The starting design is a 67-residue minibinder that rests its third helix against its target, a PadR family transcriptional regulator from Cytophagia.

Target sequence: MNSKLGEFEEIVLMLVAAQHEEAYGLSVTKAIEKELERSVTMSSVHTALYRLEEKGFVSSKIGDAEGNRRGRRKRVFIITAQGKSALKETREARNHIWNMIPKFVLDIG

Starting design: SVEELLRAAAEYGPRGEVGDLTREFLEARRDLQERGPSASDEELQDYFTDYHDTRRALSRAVERAAQ

This is the structural model for those sequences.
């Protein structure tokens, strides 16, 4: 099956999974900047999270409304079974194509 | 797009669920536009949450009204 994940959406979805039930826009933004040394905006991350939820790859709820710290409303995102399947399919497809590359092509010399 | 959403919402007038949510969304968008450039990361997080939550609520209300 063809993947329905854009490259940036895949990164965001992997980070939602990595931040297991604690992911929110700012935490994902900081993780991209730190772990990938990639400049991103909070706007682009929130847009990706919303698109992932629309596609059914994540679900969300307001986490701090249930007695967490006051004054900081965080919508927390959680990967769904569909999201997990989408990640696995994309990784398997890329690995398959990667393994077709002749080894000498990737050598420096 | 936001423009398409606002055009669709306008067909239902200022009263009722769609009208209320339109005003909430426009307020959230204005807060983000006016206060976002000087906001701390934590404040900006809250502005984006409000923007996207109200946008989604309006979009769903428009979809319901169109059925």
């Amino acid at each position: 099956m063809n993947s329905k994940l854009g490259e940036f959406e895949e990164i965001v979805l992997m980070l939602v999974a990595a931040q297991h039930e604690e992911a929110y826009g700012l935490s994902v933004t900081k993780a991209i900047e730190k772990e990938l040394e990639r400049s991103v905006t909070m706007s682009s991350v929130h847009t990706a999270l919303y698109r992932l939820e629309e596609k059914g790859f994540v679900s969300s709820k307001i986490g701090d409304a249930e007695g967490n710290r006051r004054g900081r409303r965080k919508r927390v995102f959680i990967i769904t079974a569909q999201g997990k399947s989408a990640l696995k399919e994309t990784r398997e497809a890329r690995n398959h194509i990667w393994n077709m590359i002749p080894k000498f092509v990737l050598d420096i010399g | 797009s936001v423009e398409e959403l606002l055009r669709a919402a306008a067909e239902y007038g200022p009263r009722g669920e769609v009208g209320d949510l339109t005003r909430e969304f426009l307020e959230a968008r204005r807060d983000l536009q006016e206060r976002g450039p000087s906001a701390s990361d934590e404040e900006l997080q809250d502005y984006f949450t409000d923007y996207h939550d109200t946008r989604r609520a309006l979009s769903r209300a428009v979809e319901r009204a169109a059925q």

At one end of that helix, the binder's Asp41 and Gln45 lean on the target's Leu26, and Gln45 hydrogen bonds to its backbone. In the middle, binder Leu44, Phe48 and His52 cover target Met42, Ser43 and His46. Farther along, binder Asp53 and Arg56 form salt bridges with target Arg75 and Glu53, respectively. All structures and outcomes here are model predictions, untested by experiment. Each step mutates the working design, meaning the best one so far.

Step 1, Phe48Leu + His52Phe, is flagged for a predicted affinity gain. The smaller Leu48 still covers target Met42, Ser43 and His46. Where histidine met only the target's His46, Phe52 also reaches Thr47 and Tyr50, and binder Arg56 gains a hydrogen bond to target Ser60. Broader nonpolar contact plausibly helps, though neither mutation can take sole credit. Both carry forward.

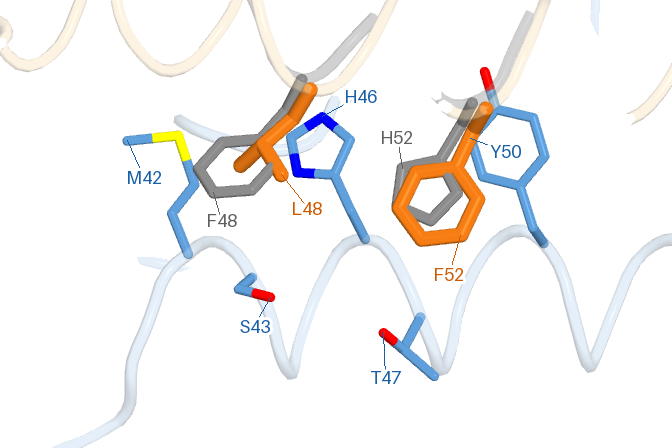
Phe48Leu + His52Phe beside target Met42, Ser43, His46, Thr47 and Tyr50, with old side chains gray, new ones orange and target residues blue. Here and below, any dashes link polar atoms that lie close in one sampled model; the description keeps to bonds found in a majority of the models.

In step 2, Gln45Met + Asp46His is predicted to weaken binding sharply. Met45 touches more of the target but cannot form glutamine's hydrogen bond to the target's Leu26 backbone. Binder position 46 stays against target Arg72, now without a complementary negative charge. The extra packing seems a poor exchange for polar interactions, and the pair is dropped.

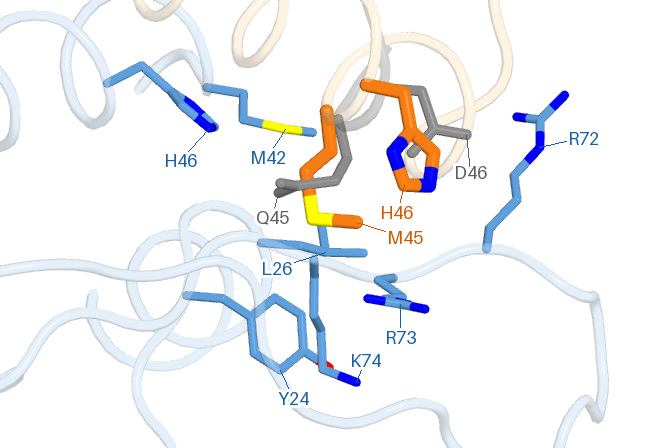
Gln45Met + Asp46His among target Tyr24, Leu26, Met42, Arg72 and Lys74.

According to the prediction for step 3, Gln45Thr + Arg56Lys binds far worse than the working design. The short, branched Thr45 only grazes target Tyr24 and Leu26 and loses the backbone hydrogen bond. Lys56 keeps the salt bridge to target Glu53 but not the bond to Ser60. Either loss could matter, and neither mutation stays.

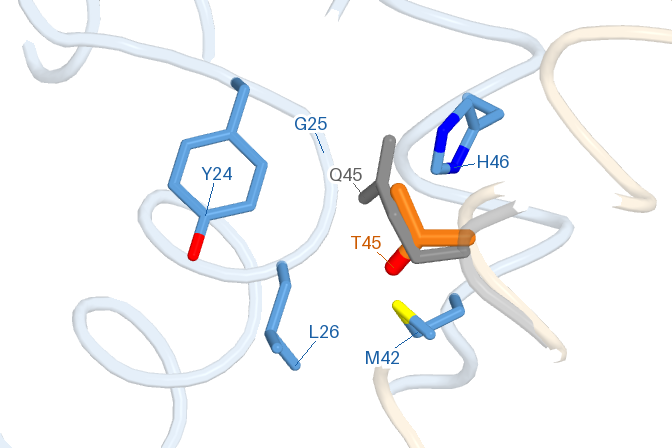
Gln45Thr near target Tyr24, Leu26, Met42 and His46.

With Gln45Tyr + Leu48Tyr in place at step 4, predicted binding falls far below the working design's. Tyr45 hydrogen bonds to the target backbone at Arg75 instead of Leu26, while Tyr48 meets the same residues as leucine did. Binder Asp41 also loses touch with target Met42, suggesting that the bulky rings shift the helix. The variant is set aside.

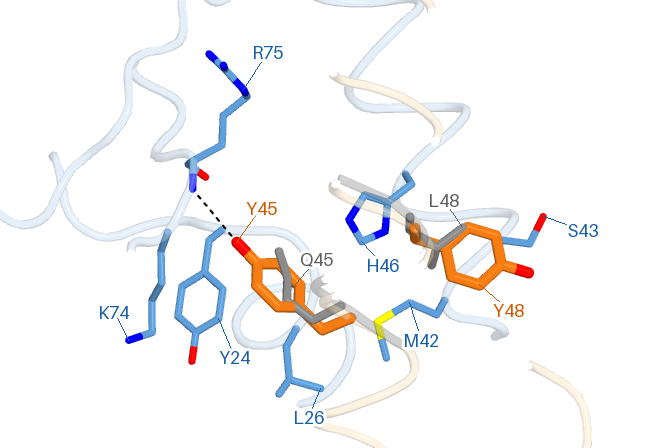
Gln45Tyr + Leu48Tyr with target Tyr24, Leu26, Met42, His46 and Arg75.

Step 5 is Tyr47Leu + Thr54Ala, and computed binding improves. Neither position has a steady target contact before or after, and binder Arg56 loses its bond to target Ser60, so the contacts do not explain the gain. Leucine and alanine both favor helices and might steady this one. Both join the working design.

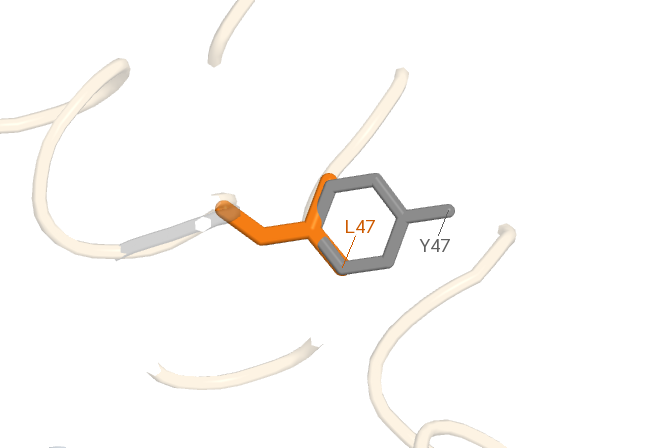
Tyr47Leu, with no target residue close enough to be drawn.

Step 6, Gln45Tyr + Asp50Trp, is flagged for a large predicted affinity loss. Tyr45 again trades the target's Leu26 backbone for that of Arg75. Trp50 gives up aspartate's salt bridge to target Arg72 and finds no lasting contact in return. Disrupting these polar links is a likely cause, and the working design stands.

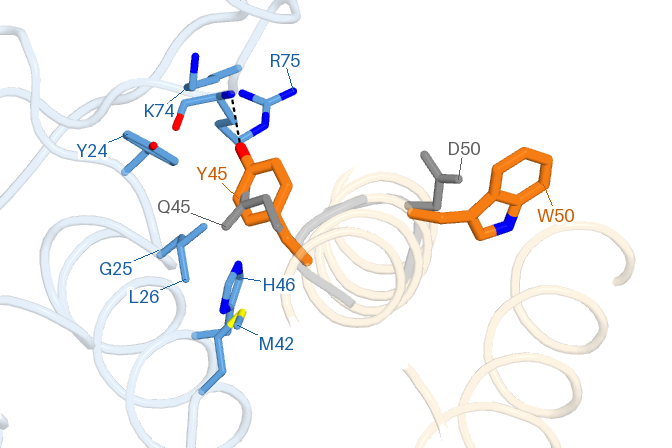
Gln45Tyr + Asp50Trp with target Tyr24, Leu26, Met42, His46 and Arg75.

In step 7, Asp46Trp + Asp53Gln is predicted to weaken binding. Trp46 still lies against target Arg72, but that arginine loses its salt bridges to binder positions 46 and 50. Gln53 leaves target Arg75 for Ile62, breaking another charge pair. This basic patch of the target seems to prefer acidic partners, and the aspartates remain.

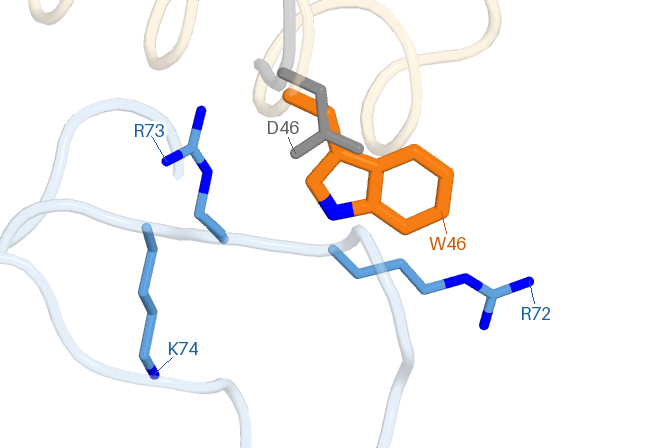
Asp46Trp beside target Arg72, Arg73 and Lys74.

The prediction for step 8 has Leu48Glu + Phe52Thr binding far worse than the working design. The old side chains covered the target helix from Met42 to Tyr50, whereas the variant cannot be placed reliably, leaving no new contacts to read. Burying a charge and removing an aromatic ring could both undermine the center of the interface. Neither is kept.

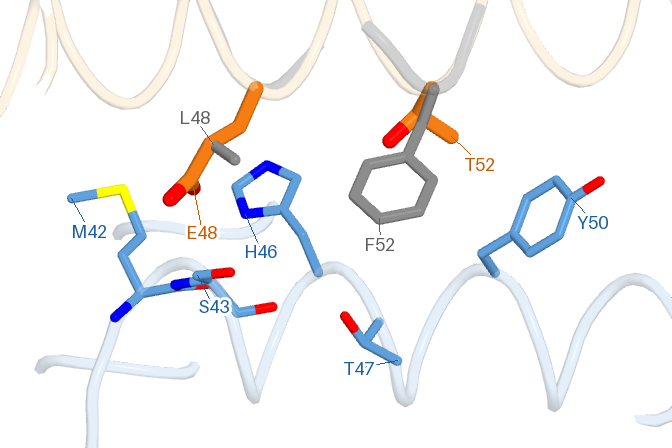
Leu48Glu + Phe52Thr laid onto the earlier design's pose, with target Met42, Ser43, His46, Thr47 and Tyr50.

With Glu42Asp + Arg55Lys at step 9, the binder is expected to roughly match the working design. The shorter Asp42 loses the salt bridge to target Lys74, and Lys55 lets go of target Tyr50, which gains a hydrogen bond from binder Asp53. The lost contacts may be minor, or the new one may compensate. The working design is unchanged.

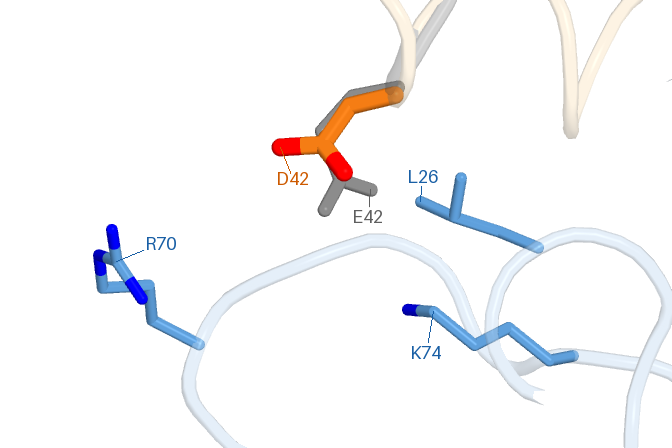
Glu42Asp near target Leu26, Arg70 and Lys74.

Step 10 brings Ser40Asp + Gln45Asn, and modelled binding improves. Asn45, one carbon shorter than glutamine, keeps the bond to the target's Leu26 backbone and adds another to His46. It still rests on target Tyr24 and Leu26, and exchanges Lys74 for Met42. Binder position 40 sits in a loop without steady target contact either way. A better-fitting amide is the natural explanation, but the mutations are not tested apart, and both carry forward.

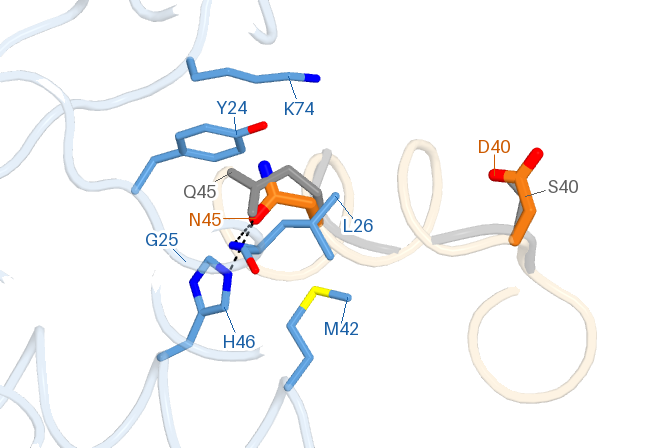
Ser40Asp + Gln45Asn with target Tyr24, Leu26, Met42, His46 and Lys74.

Step 11, Ala39Glu + Asp50Glu, is flagged for a steep drop in predicted affinity. Binder Ala39 had no steady target contact, while Asp50 paired with target Arg72. The variant has no dependable binding pose, so the cause is unclear, but keeping the charge at position 50 is not enough here. The pair is discarded.

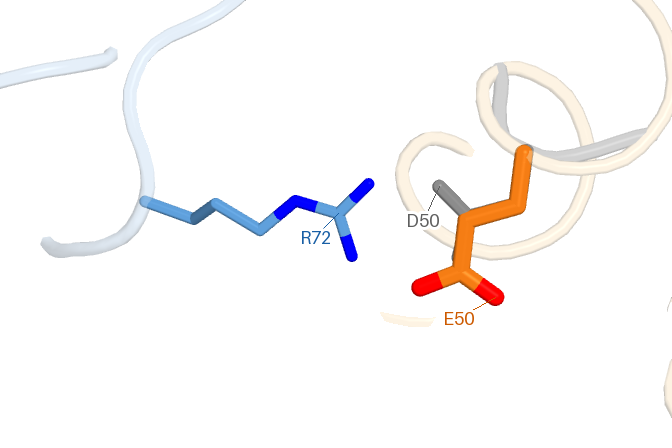
Asp50Glu laid onto the earlier design's pose, beside target Arg72.

In step 12, Asn45Ser + Phe52His is predicted to weaken binding. Ser45 only brushes its neighbors and loses the hydrogen bonds to target Leu26 and His46. His52 meets the same target residues as phenylalanine, though with a more polar ring. The contacts point toward serine's short reach without ruling out the histidine, and neither is adopted.

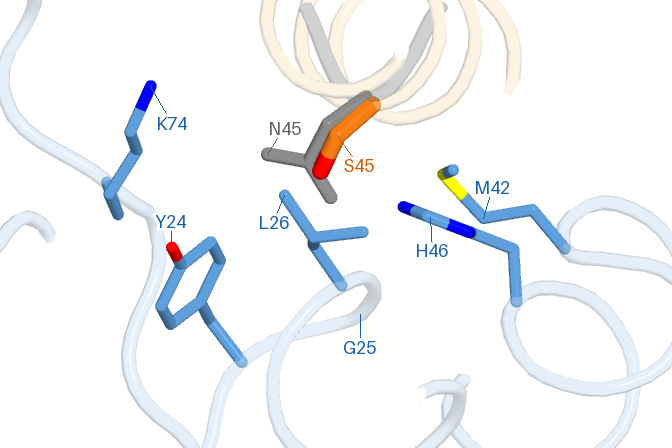
Asn45Ser among target Tyr24, Leu26, Met42 and His46.

According to the prediction for step 13, Asp41Leu + Asn45Ser binds much worse than the working design. Leu41 touches target Leu26 and Met42 just as aspartate did, while Ser45 again lacks the hydrogen bonds and rests only on target Met42. A greasier neighbor apparently cannot make up for the missing amide, and may carry its own cost. Both are dropped.

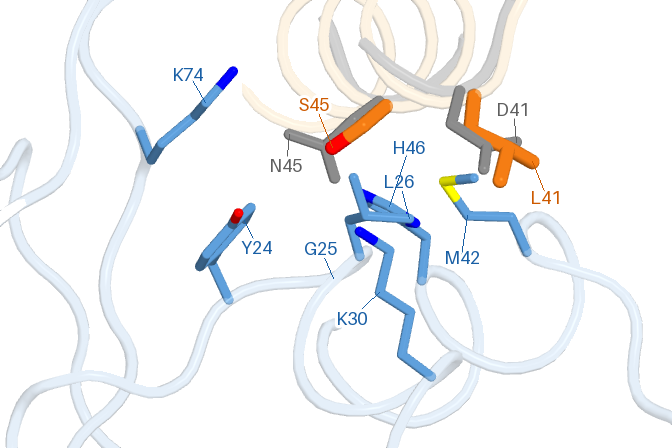
Asp41Leu + Asn45Ser with target Tyr24, Leu26, Lys30, Met42 and His46.

With Leu44Ile + Asp50Pro in place at step 14, the binder is predicted to trail the working design by a wide margin. Its placement on the target becomes uncertain. Proline cannot replace the salt bridge to target Arg72 and tends to break helices, while isoleucine's branching could alter the fit leucine had against target Met42. The working design stays.

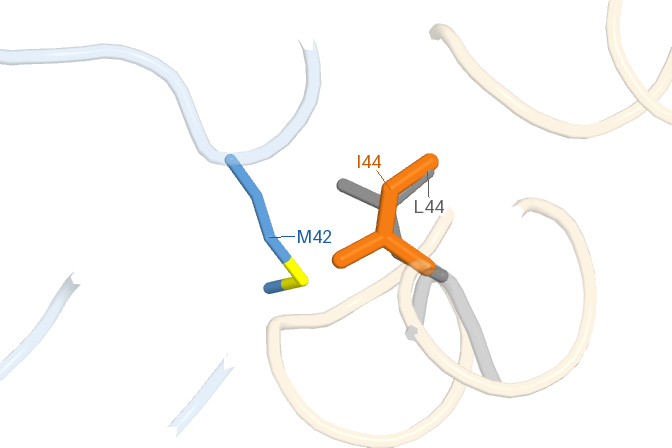
Leu44Ile laid onto the earlier design's pose, next to target Met42.

Step 15 is Arg55His + Ser59Arg, and computed binding stays about the same. His55 keeps the contact with target Tyr50 and adds a hydrogen bond. Where serine only skimmed that tyrosine, Arg59 hydrogen bonds to it and forms a salt bridge with target Glu54. Such links at the edge may gain little because water competes for them. Neither mutation carries forward.

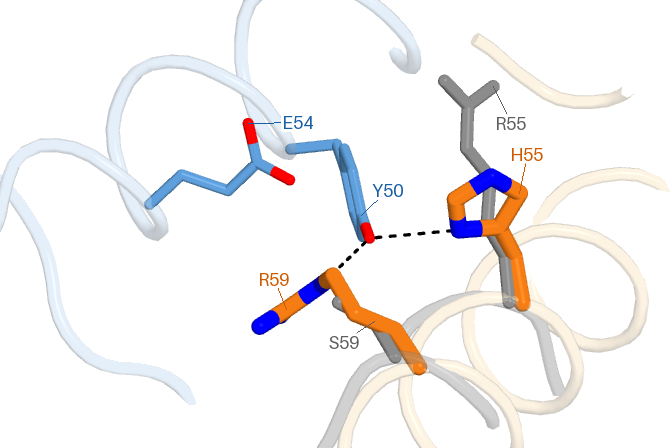
Arg55His + Ser59Arg beside target Tyr50 and Glu54.

Step 16, Asn45Glu + Arg56Glu, is flagged for a predicted affinity loss. Glu45 retains hydrogen bonds to target Leu26 and His46 but brings a charge into the site. Glu56 loses arginine's salt bridge to target Glu53. That loss, or the new charge at position 45, may outweigh any relief from removing a positive charge near target Arg75. The variant is left behind.

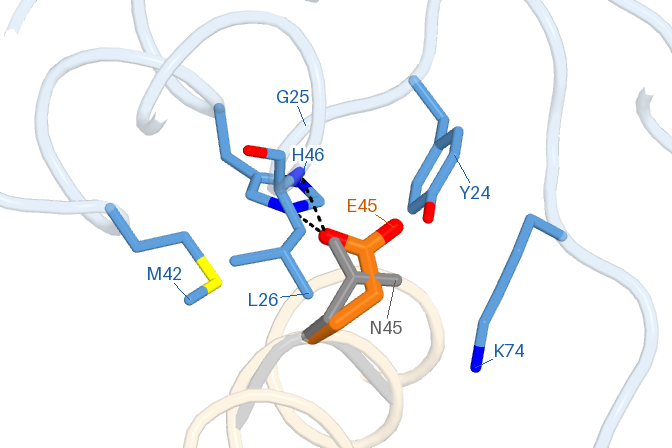
Asn45Glu among target Tyr24, Leu26, His46 and Lys74.

In step 17, Leu44Phe + Asp50Glu is predicted to weaken binding greatly. Leucine lay against target Met42 and aspartate paired with target Arg72, but no trustworthy pose shows what replaces them. The repeat of step 11's result casts suspicion on Glu50, although the larger Phe44 could also crowd the interface. Neither is retained.

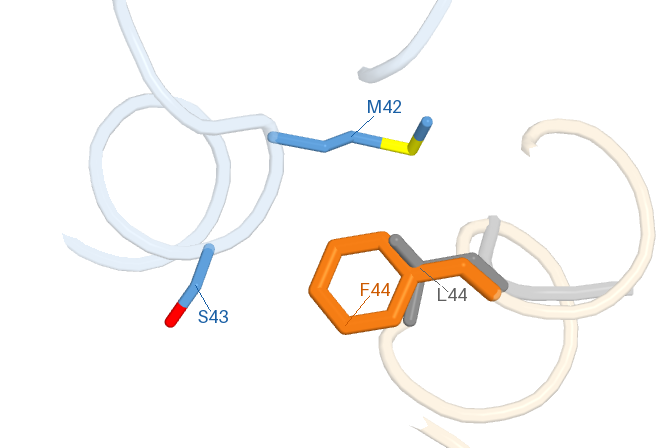
Leu44Phe laid onto the earlier design's pose, with target Met42 and Ser43.

The prediction for step 18 has Glu42Ile + Phe52Ser binding far worse than the working design. The variant finds no convincing position on the target. Isoleucine cannot form glutamate's salt bridge to target Lys74, and serine lacks the ring that spanned target His46, Thr47 and Tyr50. Since step 9 tolerated losing that bridge, the ring is the likelier cause. The pair is rejected.

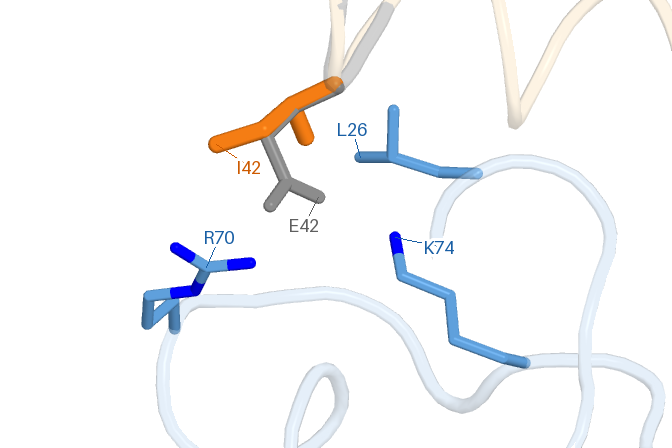
Glu42Ile laid onto the earlier design's pose, near target Leu26, Arg70 and Lys74.

The best design overall is the one from step 10, which carries Ser40Asp + Gln45Asn + Tyr47Leu + Phe48Leu + His52Phe + Thr54Ala. It is predicted to bind far better than the start, and its interface is modelled with confidence.

Final design: SVEELLRAAAEYGPRGEVGDLTREFLEARRDLQERGPSADDEELNDLLTDYFDARRALSRAVERAAQ

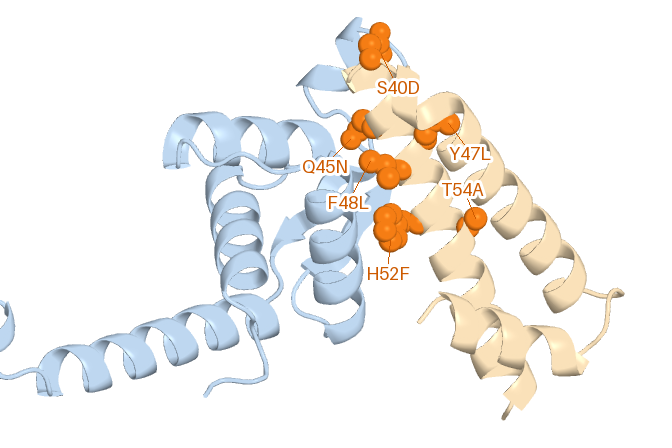
The whole final complex, with the target pale blue, the binder pale orange and the side chains that differ from the start as orange spheres.

For this target, the predictions favor a helix with a nonpolar center and well-placed polar groups around it. Because the mutations came in pairs, each position's preference is an inference. The center consists of binder Leu44 and Leu48 against target Met42, with binder Phe52 across target His46, Thr47 and Tyr50. Binder position 45 does best with a neutral amide, especially asparagine, which reaches both the target's Leu26 backbone and His46.

Around that core, the predictions favor aspartates at binder positions 46, 50 and 53 facing target Arg72, Lys74 and Arg75, and binder Arg56 paired with target Glu53. Helix-friendly residues suit binder positions 47 and 54, while extra polar contacts from 55 and 59 bring no clear gain. The changes to avoid, by these predictions, are those that break position 45's bond to the target's Leu26 backbone, put charged or small polar residues at 48 and 52, replace Asp50 even with glutamate, or reverse the charge at 56.